Scientist: A phenylalanine of the target lies among aliphatic side chains, with acidic residues close by, just where this minibinder's first helix begins. The target is an HNH nuclease domain-containing protein from the Terrabacteria group.

Target sequence: MGNKNIKTSKKEIVDYWFSIVDECGLSVDASEAHERCWRCGCEMSLERCHIIPDSLGGEDKASNLVLLCKRCHLENPNIADKDVMWDWLRAYGTSLYDIFWVKQGMKEYEFIYGKSVEEEFAERSITDVNHFDKIVKEQMRKTIFHFGHPYLNSATMAGVFRVSLKMWDKVN

Starting binder: MLTIVLALRIVYEMSGSPTLTARSYIRYFRDLQEEYPHLADDFQTAIDMAEEVVRSRDLEEKRRGVKRVIAYVEEVVKREMRRQ

The predicted pose of the binder on its target:
């Protein structure tokens, strides 16, 4: 009843898979696979997860294990098939934090407010982003925390820029 | 031009992976080469630096490499802003 103790180490699992897989299109590569979830790419505490479930005859060996965070582990495929787990991992092999969404947010800002973020900087005599990016980072952290997985869409990014400019104006 | 640096920093700060960050940067710099043809060689250098990040096998070197790409692009942007 209780397979509570997987004996295959995380290092063995990483070494096994990243000696044979094509890293192109995955959420992690060999340099990151020991500390980031193989599905979502987030730096989190990792669990050793069966490809073929223990209850369906899956073995405690590196070829039947991957590393996932707790949330992705709860969502993973649970089926007696050796391929479906890797199909699932590869389908998520694109970062949720792509510059495309930041660009779309800047375009959305300009649509909503009639000025570009660059124009807003010029009006405030902002000549480097060191102070402003810290404000943006804080607003994004608040947004991500409330939604779990980070969802960067254009409207949210535009809102982050707007609130960050308001916060800038309060202290400058 | 300043929003280019902001975008790089946002993705770096919020991304989970230096490799995926570098791949996103490469796509962006190719777009910037088209938008700013007079800076195409400068962005090609940034692309080459980001490709080195993708090829590196050491996580800490990848992280340092991403920071170097950001710093390089920031210098390109500062130079362009001074030129008017």

Colleague: That is the target's Phe121. Every structure and effect here comes from computer modelling, and none is confirmed by experiment. The best design at any point is the parent, from which the next variant is made and against which it is judged.

Scientist: Take the binder's Thr3 to Leu. Does it help, hurt or do neither?

Colleague: It hurts predicted binding. Both side chains touch the target's Met106, Val117 and Glu118, but leucine has no hydroxyl. Thr3's hydrogen bonds to Glu118 disappear, as does the one from the neighboring Leu2 backbone, so threonine probably helps anchor the start of helix 1.

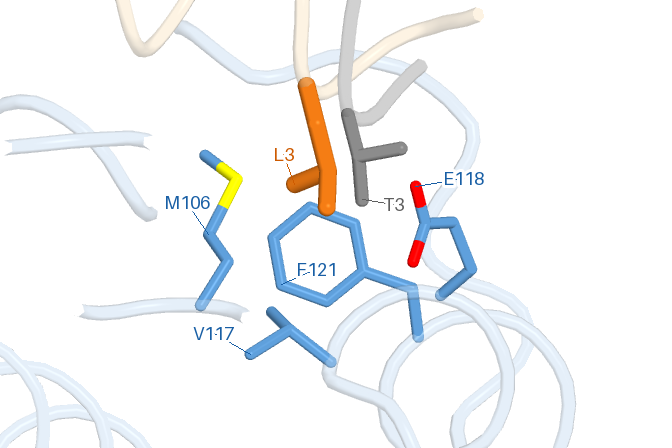
Thr3 to Leu near Met106, Val117 and Glu118, with the old side chain gray, the new one orange and target residues blue. Dashes in these pictures mark polar contacts in a single prediction; the text counts only contacts that most of the models share.

Scientist: True or false: Ile10 to Pro weakens the binder.

Colleague: True, it is predicted to be far weaker. In the middle of helix 1, Ile10 nestles against the target's Val102, Val136, Met140, Met157 and Phe161. Proline reaches only Met140, and with no amide hydrogen it probably disrupts the helix too.

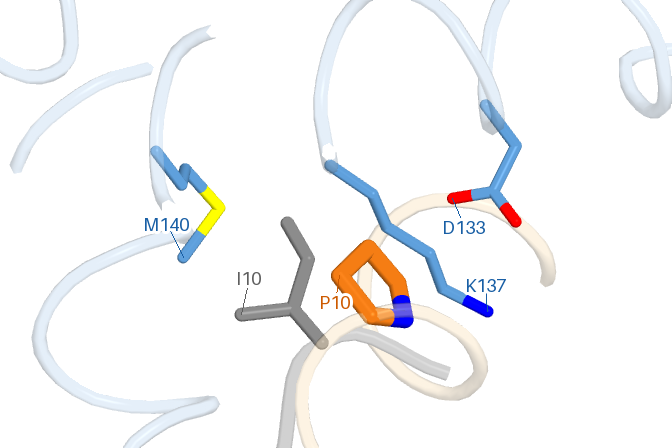
Ile10 to Pro near target Asp133, Lys137 and Met140, with the old binder laid onto the new pose.

Scientist: So if I change Leu6 to Glu, does binding go down?

Colleague: Yes, it drops in the model. Leu6, in helix 1, rests against the target's Phe121 and Phe132. Glutamate loses Phe121 and comes close to the target's Asp133, so a charge in oily surroundings and repulsion between acids are both likely costs.

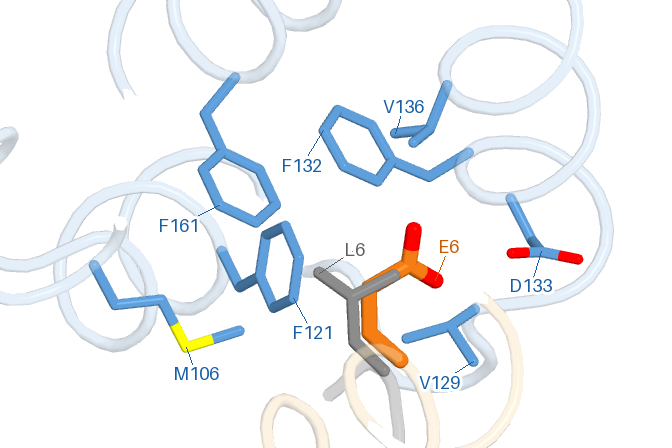
Leu6 to Glu near target Phe121, Phe132 and Asp133.

Scientist: What would you anticipate from Ile10 to Leu?

Colleague: Essentially no difference in predicted binding. Leucine keeps the target's Val102, Val136 and Phe161, and trades Met140 and Met157 for Lys137. A similar-sized hydrophobic side chain that suits a helix seems to suffice. The parent keeps isoleucine.

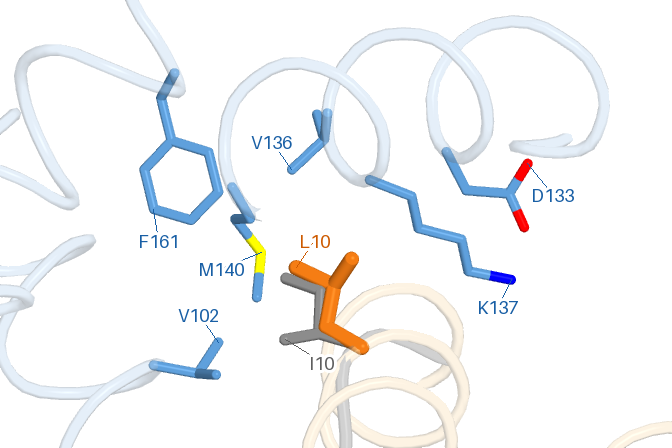
Ile10 to Leu near target Val102, Val136, Lys137 and Phe161, with the old binder laid onto the new pose.

Scientist: How do you rate Glu13 to Phe?

Colleague: It helps predicted binding, and this variant becomes the parent. Glu13, late in helix 1, forms a salt bridge with the target's Lys137. Phenylalanine gives that up but lies against Lys137, Met140 and Arg141. Lysine and arginine have long hydrocarbon stems, so an uncharged neighbor may suit them despite their positive tips.

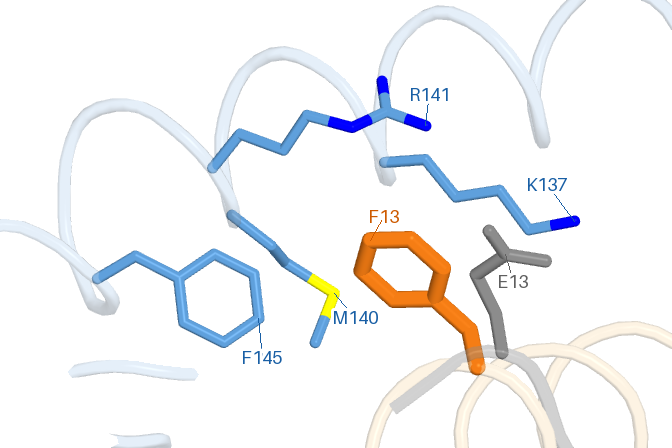
Glu13 to Phe near target Lys137, Met140 and Arg141.

Scientist: True or false: Leu6 to Arg makes a weaker binder.

Colleague: True, far weaker by prediction. The parent's leucine touches the target's Phe121, Phe132 and Asp133, whereas the variant has no reliable placement on the target. Arginine might look like a partner for Asp133, but this mostly hydrophobic spot appears to reject either charge.

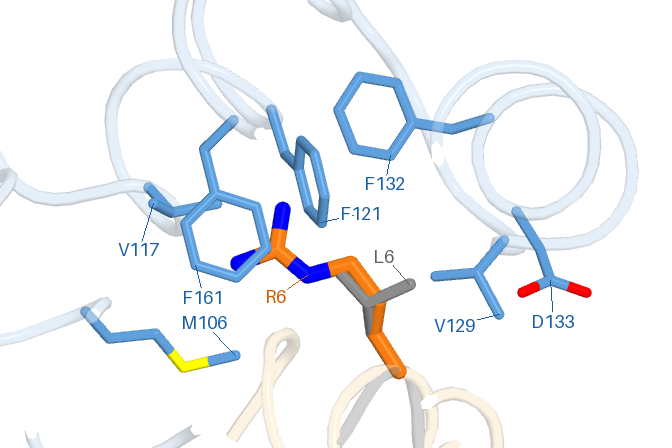
Leu6 to Arg near target Phe121, Phe132 and Asp133, with the variant laid onto the earlier design's pose.

Scientist: If I introduce Val5 to Phe, does binding fall?

Colleague: Yes, predicted binding falls steeply. Either residue at this helix 1 position touches the target's Val129, so the ring finds no new partner. Meanwhile the binder's Arg9 leaves Val129 and approaches the target's positively charged Lys137. The extra bulk may be crowding it aside.

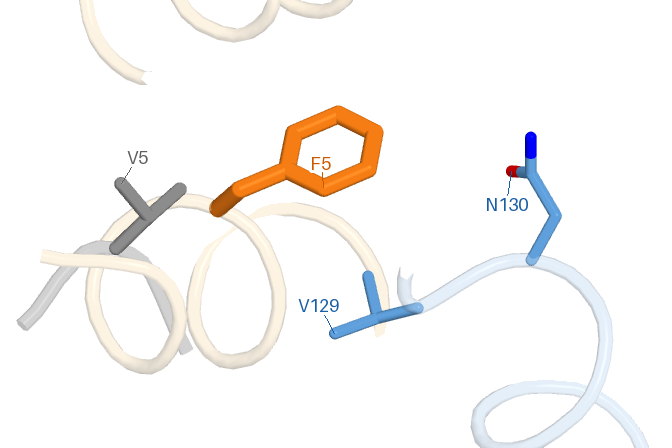
Val5 to Phe near target Val129 and Asn130.

Scientist: What would you expect from Glu74 to Asp?

Colleague: Much the same predicted binding. Glu74, in helix 4, only grazes the target's Asp128, and aspartate leaves a negative charge near that same acid. The position seems too peripheral for the shortening to matter, and glutamate stays.

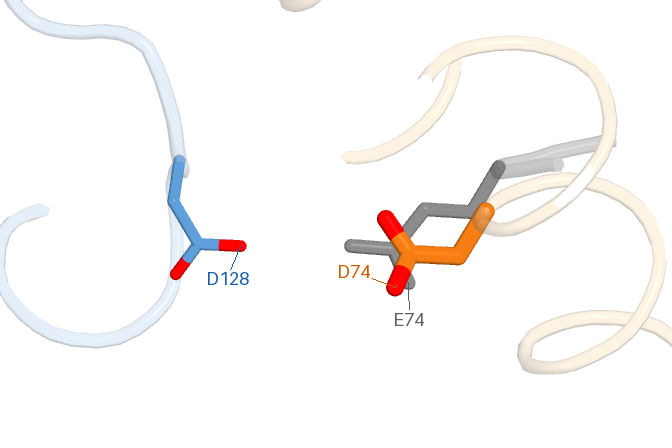
Glu74 to Asp near target Asp128.

Scientist: Is Phe13 to Gln helpful, harmful or neutral?

Colleague: Neutral, as modelled. Glutamine loses the target's Met140 and Arg141, stays against Lys137 and adds a hydrogen bond to Asp133. So the ring looks dispensable, and some of the earlier gain may come from removing glutamate's charge near Asp133. The parent retains phenylalanine.

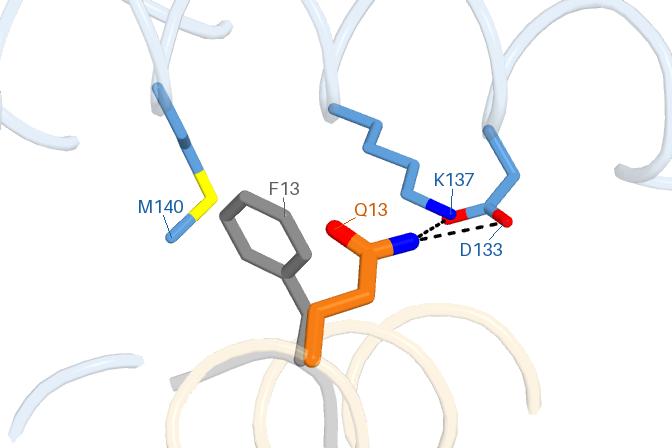
Phe13 to Gln near target Asp133, Lys137 and Met140, with the old binder laid onto the new pose.

Scientist: True or false: Arg27 to Met weakens binding.

Colleague: False, predicted binding barely shifts. Arg27, in helix 2, has a salt bridge with the target's Asp98, while methionine touches Ser95 instead. That bridge apparently adds little, perhaps because water competes for it. Arginine remains in the parent.

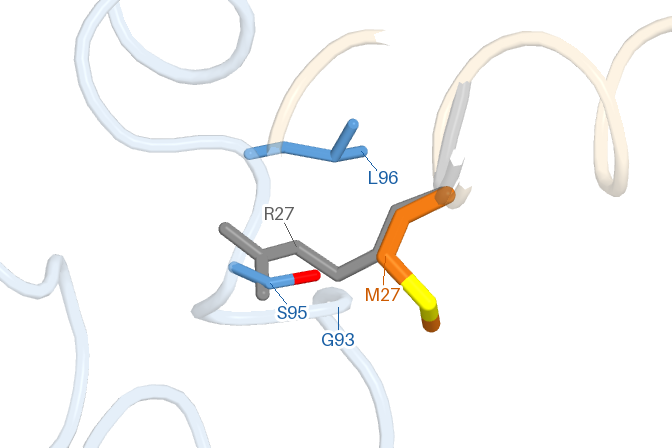
Arg27 to Met near target Gly93, Ser95 and Leu96, with the old binder laid onto the new pose.

Scientist: And with Leu2 to Ser, does binding go down?

Colleague: Yes, sharply in the prediction. At the start of helix 1, Leu2 tucks against the target's Phe121, Ile126, Thr127 and Val129, and its backbone hydrogen-bonds to Glu118. With serine, the model finds no convincing way to seat the binder. A small polar side chain presumably cannot fill that hydrophobic nook.

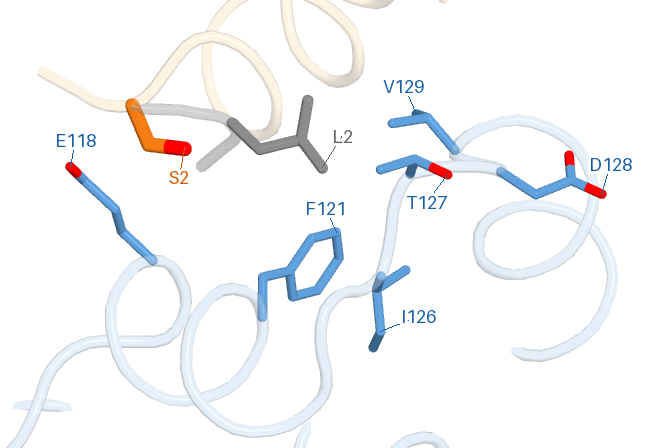
Leu2 to Ser near target Phe121, Ile126, Thr127 and Val129.

Scientist: What outcome do you anticipate for Ile70 to Asn?

Colleague: A predicted improvement, so this is the new parent. Neither residue at this helix 4 position consistently touches the target. Elsewhere, the binder's Ser17 gains a backbone hydrogen bond to the target's Tyr97, and the binder's Leu20 settles against Gly41 and Tyr97. The helices may arrange themselves differently, though the contacts don't reveal how.

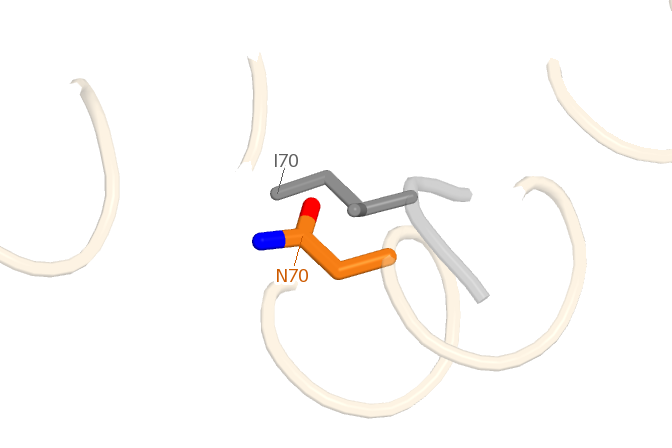
Ile70 to Asn, with no target residue close enough to draw.

Scientist: How would you rate Gly65 to Asn?

Colleague: It hurts, by prediction. This helix 4 position also lacks lasting target contact before and after. The binder's Ser17 and Leu20 lose the target's Tyr97, although the binder's Met14 picks it up and Arg27 regains its salt bridge. The effect is presumably indirect, with no obvious cause.

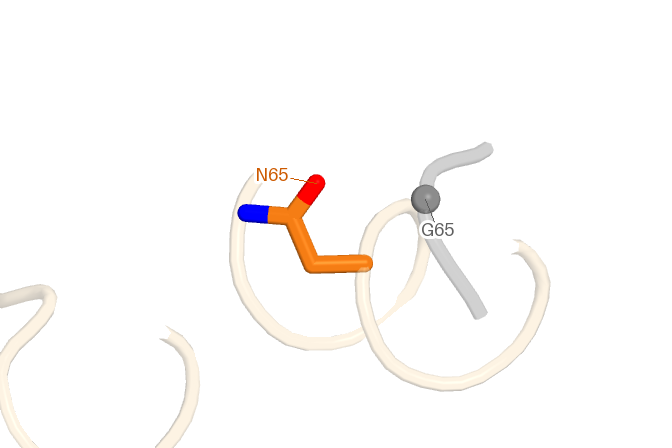
Gly65 to Asn, with no target residue close enough to draw.

Scientist: True or false: Phe29 to Leu gives a weaker binder.

Colleague: True, it is predicted to be weaker. Neither side chain at this helix 2 position stays in touch with the target. Yet the binder's Ser17 and Leu20 let go of the target's Tyr97, and the binder's Thr21 loses a hydrogen bond to Asp98. The larger ring may brace helix 2 from within.

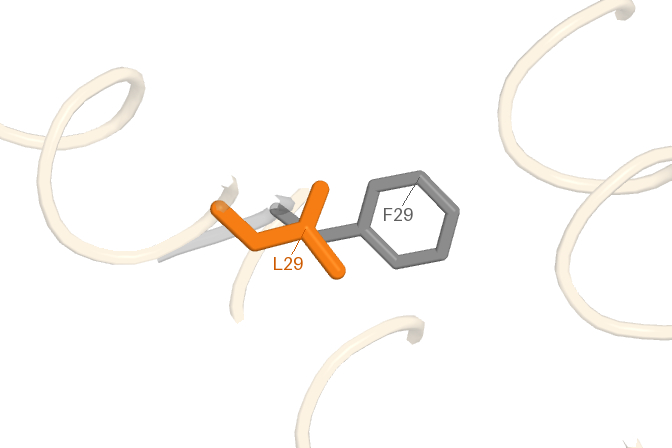
Phe29 to Leu, with no target residue close enough to draw.

Scientist: So if I introduce Tyr25 to Phe, does binding drop?

Colleague: Yes, modelled binding drops. Tyr25, in helix 2, leans on the target's Ile99, and phenylalanine fails to hold that contact. The binder's Ser17 and Thr21 also lose their hydrogen bonds to the target's Tyr97 and Asp98. The hydroxyl may help position this region, though it has no evident partner on the target.

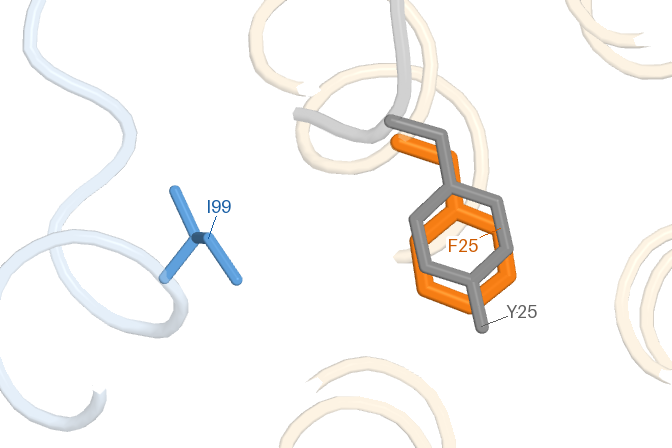
Tyr25 to Phe near target Ile99.

Scientist: If you tried Leu6 to Phe, what would you expect?

Colleague: A large decline in predicted binding. Leucine now meets the target's Phe121, Phe132 and Phe161. The ring loses Phe121 and adds Met106, Val129, Asp133 and Val136, but the binder shifts, pulling its Val5 off Val129 and its Ile10 off Met157. Together with the charged variants, this suggests that fit matters here as well as hydrophobicity.

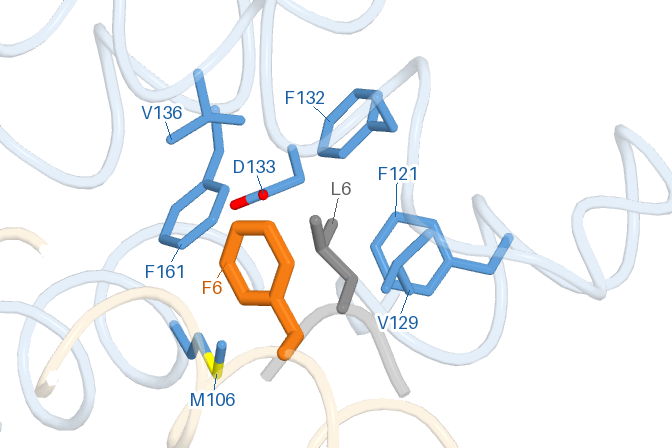
Leu6 to Phe near target Met106, Phe121, Phe132 and Phe161.

Scientist: Does Leu20 to Gln help, hurt or do neither?

Colleague: It hurts in the prediction. Early in helix 2, Leu20 sits against the target's Arg36, Gly41 and Tyr97. Glutamine merely brushes Ser27 and Tyr97, the binder moves, and its Ser17 and Thr21 lose their hydrogen bonds. Nonpolar packing probably steadies this end of the interface.

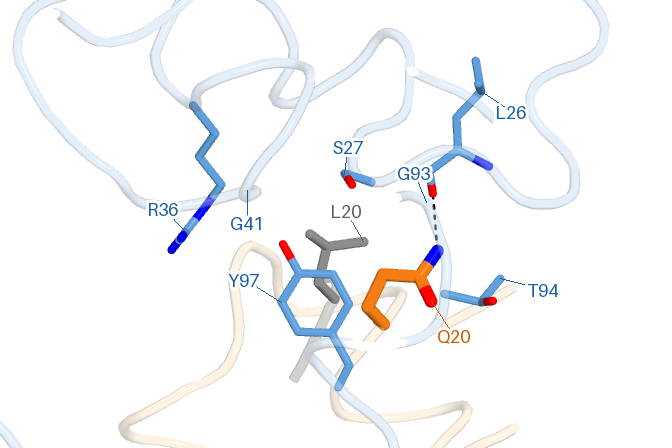
Leu20 to Gln near target Ser27, Arg36, Gly41 and Tyr97.

Scientist: True or false: Leu2 to Glu weakens the binder.

Colleague: True, predicted binding is much weaker. Of leucine's target partners, glutamate keeps only Phe121, and the backbone hydrogen bonds from binder positions 2 and 3 to Glu118 vanish. As with serine, a polar group seems ill suited to this nook, and the target's Glu118 and Asp128 may also repel an acid.

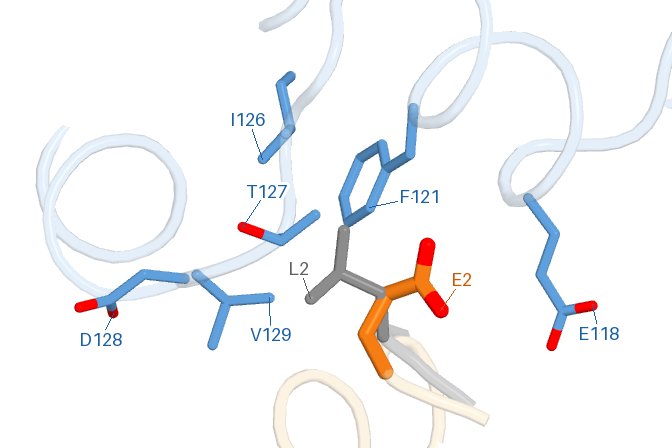
Leu2 to Glu near target Glu118, Phe121, Ile126 and Asp128.

Scientist: Which design comes out best overall?

Colleague: The one carrying Glu13 to Phe and Ile70 to Asn. It is predicted to bind far better than the start, and its interface is modelled with confidence.

Final binder: MLTIVLALRIVYFMSGSPTLTARSYIRYFRDLQEEYPHLADDFQTAIDMAEEVVRSRDLEEKRRGVKRVNAYVEEVVKREMRRQ

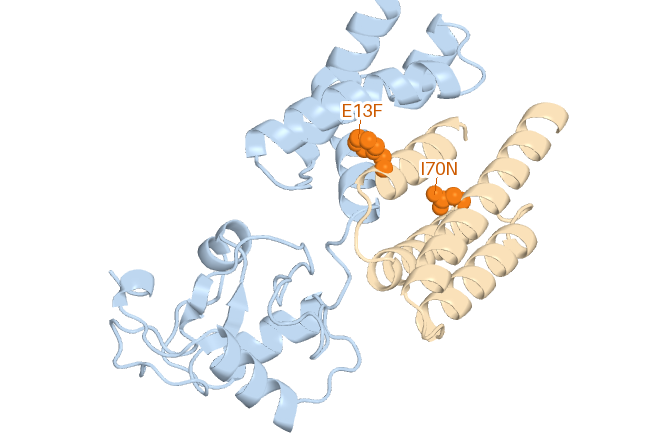
The final complex, with the target pale blue, the binder pale orange and the changed side chains, Phe13 and Asn70, as orange spheres.

Scientist: Then what does this target want from a binder?

Colleague: The predictions favor a closely fitted hydrophobic face on helix 1: leucine at binder positions 2 and 6 around the target's Phe121, a compact valine at 5, and isoleucine or leucine at 10. Threonine at 3 supplies hydrogen bonds to the target's Glu118, and position 13 prefers an uncharged residue, with phenylalanine and glutamine about equal.

On helix 2, they favor Leu20 against the target's Tyr97 and Tyr25 against Ile99, while the salt bridge from binder position 27 looks optional. Away from the interface, they prefer Phe29, Gly65 and Asn70 in the binder. The changes they disfavor most are a polar residue at 2, a charge or a bulky ring at 6, a ring at 5 and proline at 10.